# Fitting a minibinder to a surface that is both oily and charged

How does a small protein cover nonpolar side chains without stranding the charged ones beside them? Burying hydrocarbon is generally favourable, but taking water from a charge is costly unless a partner replaces it. The site studied here mixes both kinds of chemistry across strands, helices and loops. It belongs to the UPF0260 protein GJ654_18440 from Rhodoblastus acidophilus.

Target sequence: MARKGEKFWVDRSLADFSKSEWESLCDGCGRCCLVKLQDEDTGEIYFTDVGCRLLDAAKARCADYGHRSRRVTDCIRLDPESASSLTWLPPTCAYRLIGQGQDLPHWHPLVSGRKESVVEAGVSVVGRVYALEDDLSIDEQVERVVSWPGKVPRAAKGAKK

Starting binder, 63 residues: QRPIAAVLLRLAAGPHRVRLIEPYLARDASRPSGRVRVRTVFVQFSEEKAEELRRRARRLLAQ

All structures and outcomes here are computed, and none has been checked by experiment. Each step mutates the running best, initially the starting binder, and is compared with it. Mutations always refer to the binder.

## Step 1: F45L

The binder's loop residue F45 rests on the target's D139, V142 and E143. Is the F45L variant predicted to be a stronger binder?

No, it is predicted to be weaker, and is dropped. The variant has no reliable pose, so its contacts are unknown. Leucine may be too short to span this stretch of target helix.

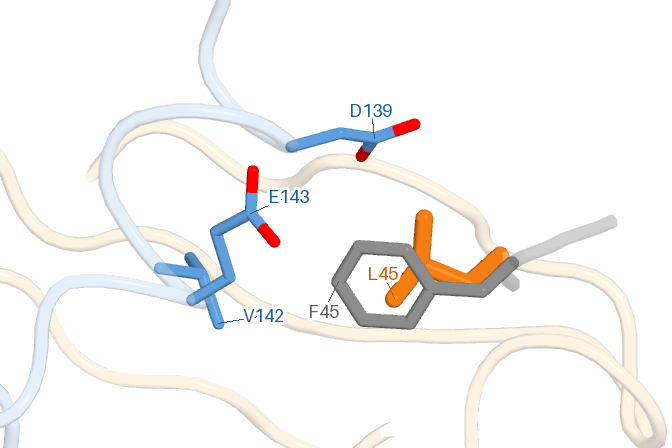
F45L laid onto the earlier pose beside target D139, V142 and E143, with the old side chain gray, the new one orange and target residues blue. Only one of the repeated predictions is pictured each time, with dashes for its possible hydrogen bonds; some don't hold up in repeat predictions, and the text doesn't count them.

## Step 2: L20F

L20, in the binder's first strand, packs against target L37 and I138. Is L20F a favourable change in the model?

It is neutral, so leucine stays. The ring keeps both partners and adds target V35, Q141 and V142, while binder P32 loses target Y95. There seems to be room here, but filling it brings no net gain.

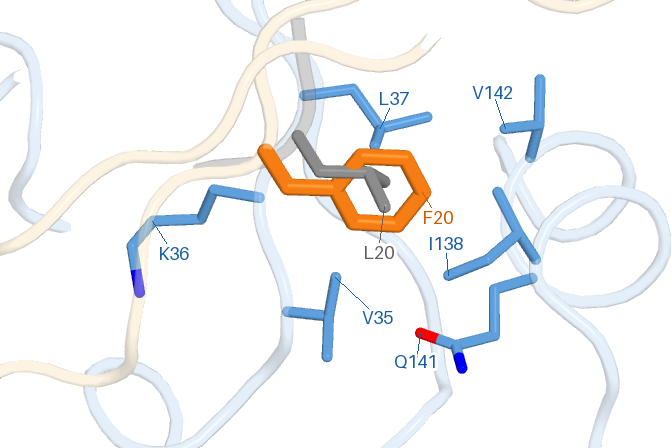
L20F among target V35, L37, I138, Q141 and V142.

## Step 3: I4V+I21V+V36I

In the binder's first helix, I4 touches target V145, V146 and S147. The binder's strand residues I21 and V36 form backbone hydrogen bonds to target K36 and I76, respectively. I21 also packs on target K36, I45 and W88, and V36 on target L78 and W88. Could I4V+I21V+V36I give a tighter predicted hold?

No, the modelled hold is looser, and the set is discarded. No dependable pose emerges. Each mutation adds or removes just one carbon, which suggests a close fit somewhere, but none can be singled out.

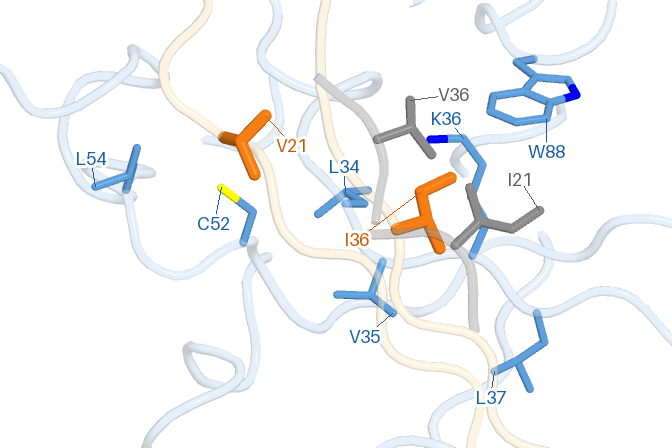
V36I and I21V laid onto the earlier pose, near target K36, L54 and W88.

## Step 4: P23V

P23, in the binder's first strand, lies against target C32. Should we expect P23V to boost binding?

No, expect a decline, so proline stays. The variant's placement is uncertain. Proline's ring restricts the backbone and may set the path into the following loop, a job valine could not do despite its similar size.

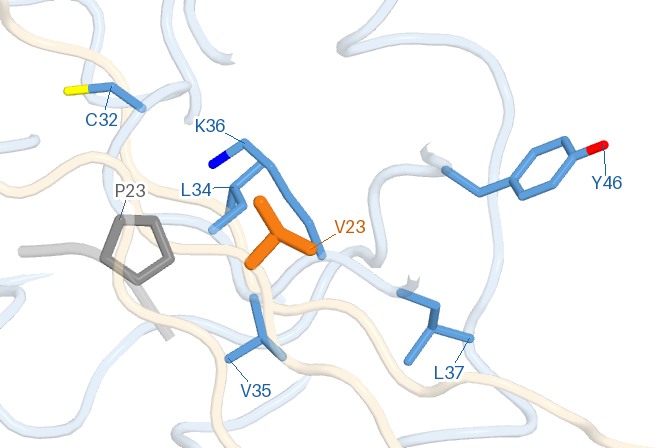
P23V laid onto the earlier pose, near target C32, L34 and V35.

## Step 5: L8E

L8, in the binder's first helix, only grazes target E143. Does L8E tend to improve or spoil predicted binding?

It tends to spoil it and is left behind. With no trustworthy pose, the cause is a guess: glutamate may be repelled by target E143, or the binder's own fold may need the leucine.

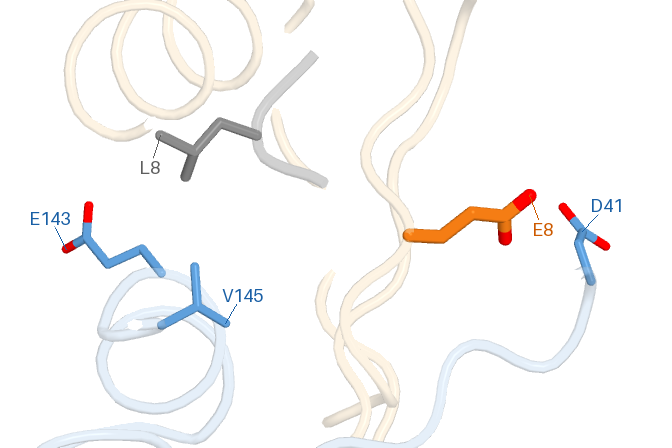
L8E laid onto the earlier pose, near target D41, E143 and V145.

## Step 6: R10P

R10, also in the binder's first helix, forms a salt bridge with target D39. Would you expect R10P to help the binder engage the target?

No, it is predicted to hinder engagement, and arginine stays. The model cannot place this variant with confidence. Proline removes the positive charge and also lacks the backbone NH that a helix uses, so either loss could matter.

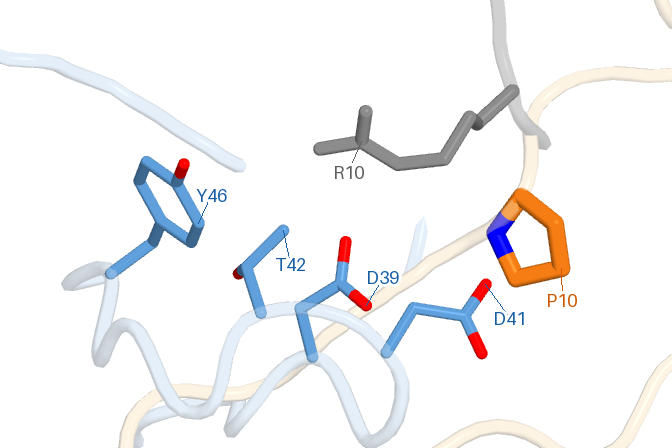
R10P laid onto the earlier pose, near target D39, D41 and Y46.

## Step 7: S33H

The binder's loop residue S33 brushes target L78. Is the S33H variant a stronger binder in the model?

Yes, it is predicted to be stronger and becomes the running best. Histidine itself only skims target I76, but the pose shifts. Binder L25 gains target L54 and C75, while other contacts go, including binder I21 with target I45. Any benefit probably comes from repositioning, since the new side chain touches so little.

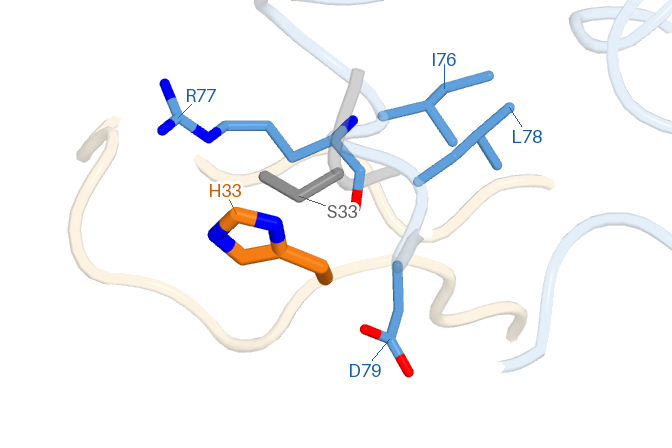
S33H beside target I76, R77 and L78.

## Step 8: L25P

L25, in the same binder loop, now nestles against target C52, L54, C75 and I76. Is L25P predicted to be favourable for binding?

No, it comes out unfavourable, so leucine is kept. Proline makes no lasting target contact and the pose moves. A new salt bridge from binder R10 to target D41 does not rescue it. This nonpolar patch seems to want a side chain that projects into it.

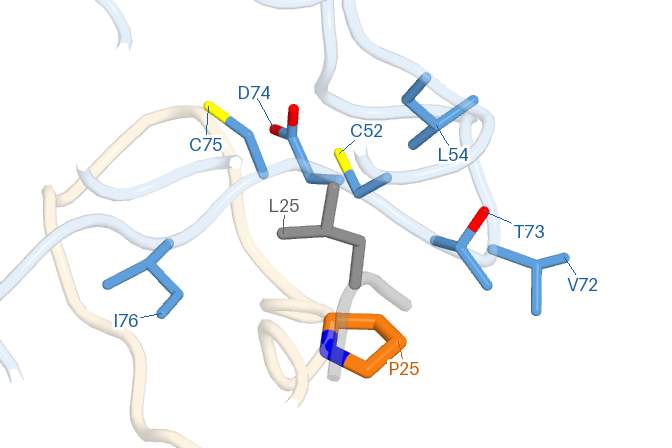
L25P near target C52, L54, C75 and I76.

## Step 9: V7F+H33S+V43I

V7, in the binder's first helix, touches target Y46. Binder H33 skims target I76, and V43, in the binder's second strand, meets target D139 and V142. Could V7F+H33S+V43I tighten the modelled hold?

Yes, a tighter hold is predicted, and all three are carried forward, returning position 33 to serine. F7 spreads over target L37, D39, Y46 and V145. I43 keeps target V142, and S33 lightly touches target R77 and L78. In the shifted pose, binder R10 hydrogen-bonds to target Y46, and binder H16 to target D39. The ring's broad coverage is a plausible cause, but the credit belongs to the set.

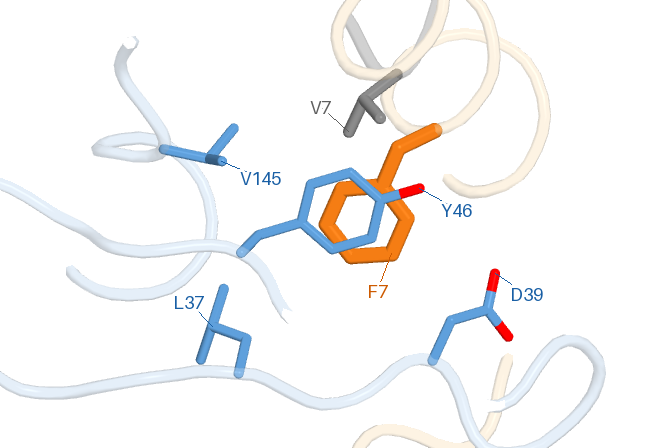
V7F among target L37, D39, Y46 and V145.

## Step 10: R27D

The binder's loop residue R27 packs against target E23 and C26, but also sits near the positive target R61. Should we expect R27D to boost binding?

Yes, a boost is predicted, and this becomes the running best. Aspartate has no persistent target contact. Relief from repulsion between the arginines may be worth more than the lost packing.

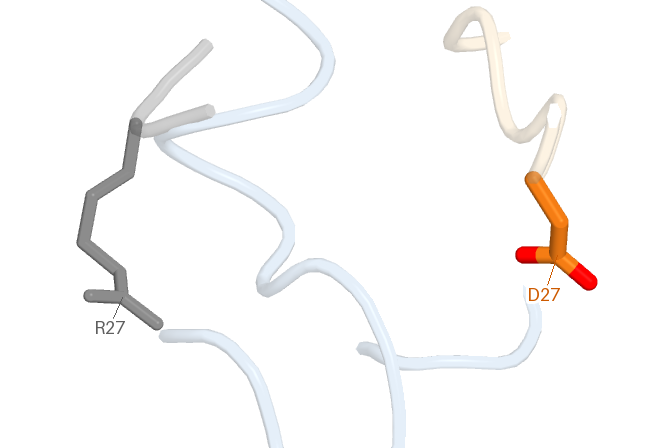
R27D, with the old binder laid onto the new pose and no target residue close enough to draw.

## Step 11: R39Q

R39, in the binder's second strand, makes only glancing contact with target I138. Does R39Q improve or spoil computed binding?

It seems to do neither, so arginine remains. Glutamine grazes the same residue, suggesting that the charge matters little at this edge of the interface.

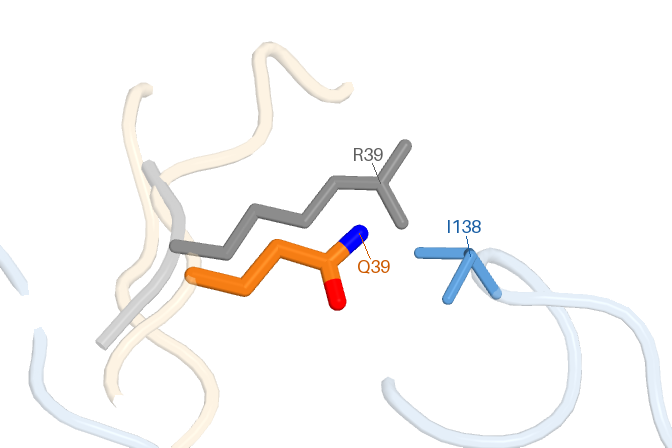
R39Q beside target I138.

## Step 12: L11I+Y24E+I43R

The binder's helix residue L11 and strand residue I43 both pack on target V142, while its loop residue Y24 brushes target C75 and I76. Would you expect L11I+Y24E+I43R to help engagement?

No, it is predicted to hinder it severely, and the set is rejected. The pose shifts, I11 hardly reaches target V142, and E24 has no stable partner. R43 trades its packing for a salt bridge with target D139. Uncovering target V142 may cost more than that bridge repays, though this step cannot separate the mutations.

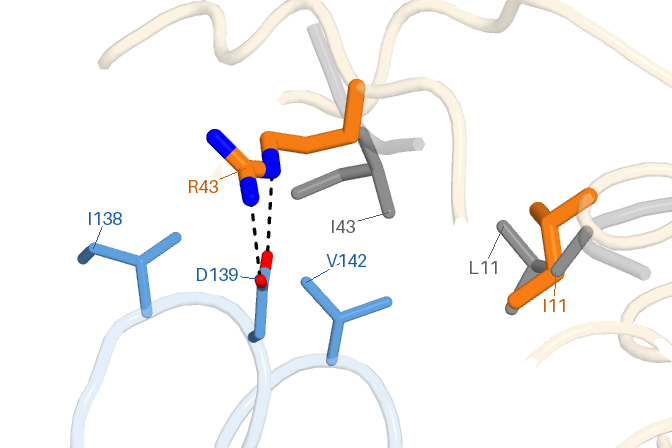
I43R and L11I near target I138, D139 and V142.

## Step 13: G34L

The binder's loop residue G34 makes a backbone hydrogen bond with target R77. Is the G34L variant predicted to bind more strongly?

No, it binds about as well in the model, and glycine stays. Leucine packs on target C32 and W88, but the hydrogen bond goes. Binder P23 gains target L34, while binder L20 loses target I138. The gains and losses appear to cancel.

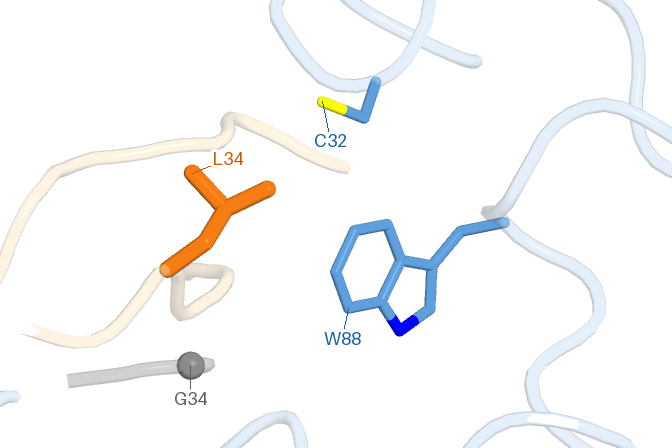
G34L near target C32 and W88, with the old binder laid onto the new pose.

## Step 14: F45K

Binder F45 still covers target D139, V142 and E143. Is F45K a favourable change for predicted binding?

It is neutral, so phenylalanine is retained. Lysine forms salt bridges with target D139 and E143 and a hydrogen bond to that aspartate's backbone, but neither it nor binder L11 now packs on target V142. Charge pairing may compensate for the lost ring in a way that leucine could not in step 1, although that was an earlier design.

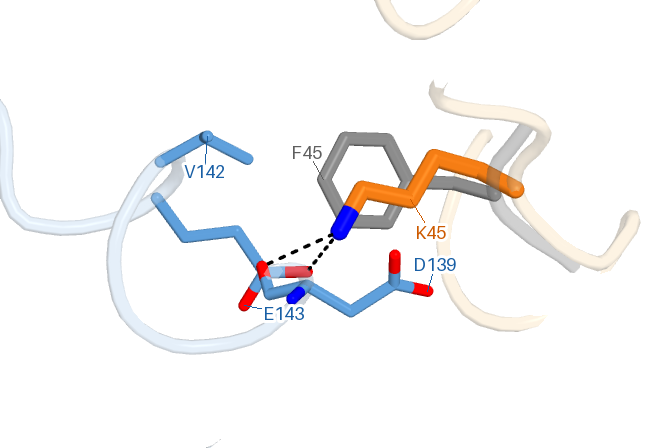
F45K beside target D139, V142 and E143.

## Step 15: E22D

E22, in the binder's first strand, lies near another negative charge, target E133. Could E22D give a tighter computed hold?

No, the predicted hold stays similar, and glutamate remains. Aspartate picks up packing on target V35 but is still close to target E133. Shortening the side chain apparently leaves any repulsion in place.

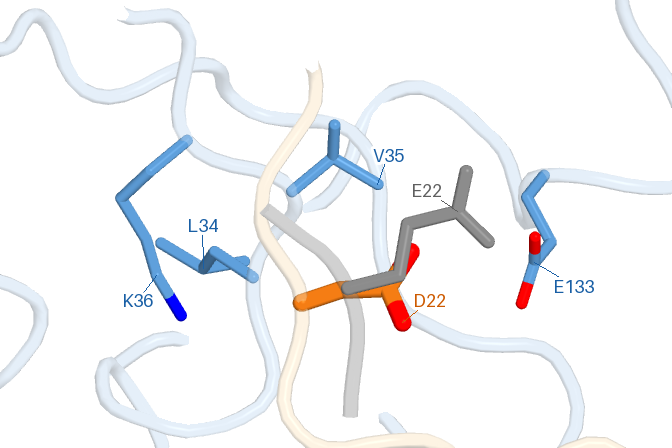
E22D near target V35, K36 and E133.

## Step 16: Y24E

The binder's loop residue Y24 has only faint contact with target C75 and I76. Should we expect Y24E on its own to boost binding?

Yes, the model favours it, and it joins the running best. Glutamate holds no steady contact, but binder P32 gains target C62 and C75, and binder V36 gains target I76. Removing the bulky ring may let these neighbours settle closer. The loss in step 12 therefore probably involves L11I, I43R or the combination.

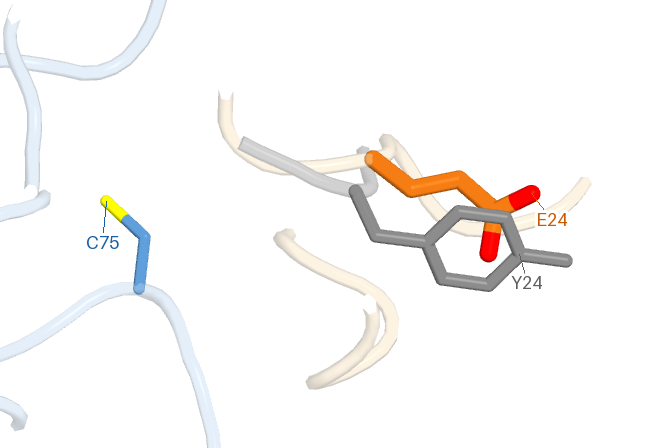
Y24E near target C75.

## Step 17: P32A

The binder's loop residue P32 now rests on target L54, C62 and C75. Does P32A improve or spoil modelled binding?

It seems to do neither, and proline is kept. Alanine touches only target C75, and binder L8 loses target V145. The contacts do not explain why these losses cost so little.

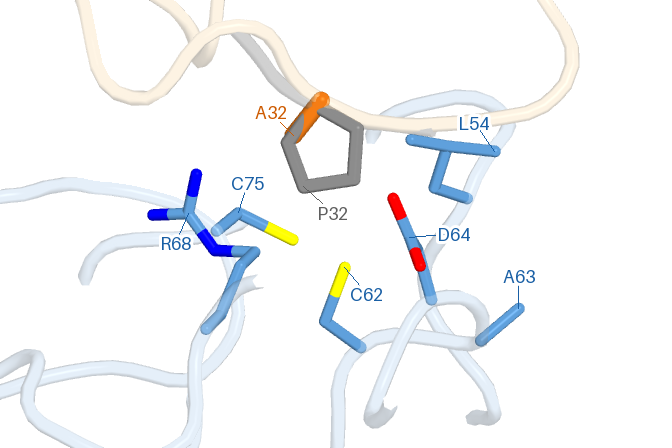
P32A near target L54, C62 and C75.

## Step 18: K49R

K49, in the binder's second helix, packs against target E143 and forms a salt bridge with it. Would you expect K49R to help engagement?

No, predicted engagement seems unaffected, so lysine stays. Arginine keeps the bridge without the packing, suggesting that either positive side chain will serve.

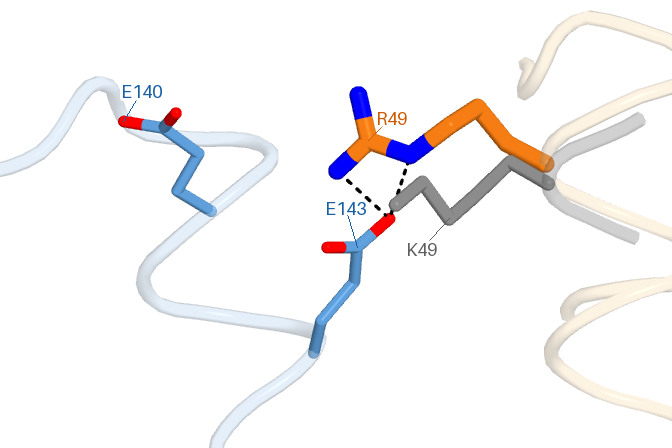
K49R near target E140 and E143.

## What this target wants

The overall best is the design from step 16, which differs from the start by V7F+Y24E+R27D+V43I. It is predicted to bind far better than the starting binder, with a confidently modelled interface.

Final sequence: QRPIAAFLLRLAAGPHRVRLIEPELADDASRPSGRVRVRTVFIQFSEEKAEELRRRARRLLAQ

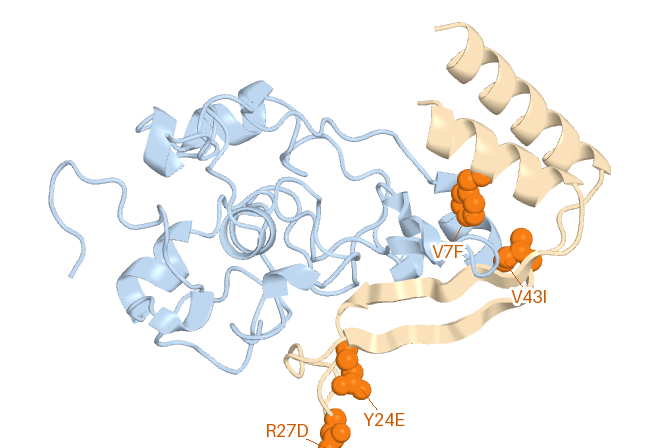
The whole final complex, with the target pale blue, the binder pale orange and side chains that differ from the start as orange spheres.

The predictions favour a paired strand flanked by nonpolar packing. Binder R17, R19 and I21 make backbone hydrogen bonds to target E40, Q38 and K36. Binder I4 and F7 cover the area around target V145, with the ring also reaching target L37 and Y46. Binder L11 and I43 cover target V142, while binder I21 and V36 meet target W88. These positions appear to want closely fitted hydrophobic side chains, though the mutations there come in groups. Near the target's cysteines, the model prefers binder P23 to valine and binder L25 to proline.

Positive side chains suit the acidic rim: binder R10 pairs with target D39, binder R17 and R19 with target E40, and binder lysine or arginine at 49 with target E143. Binder position 45 accepts an aromatic ring or a lysine that reaches the acids. At binder positions 24 and 27, the model favours acidic residues that make no steady contact.

The predictions argue against proline at binder position 10, glutamate at 8, leucine at 45, a positive charge near target R61, and combinations that uncover target V142. Extra contacts alone, as with L20F, need not improve predicted binding.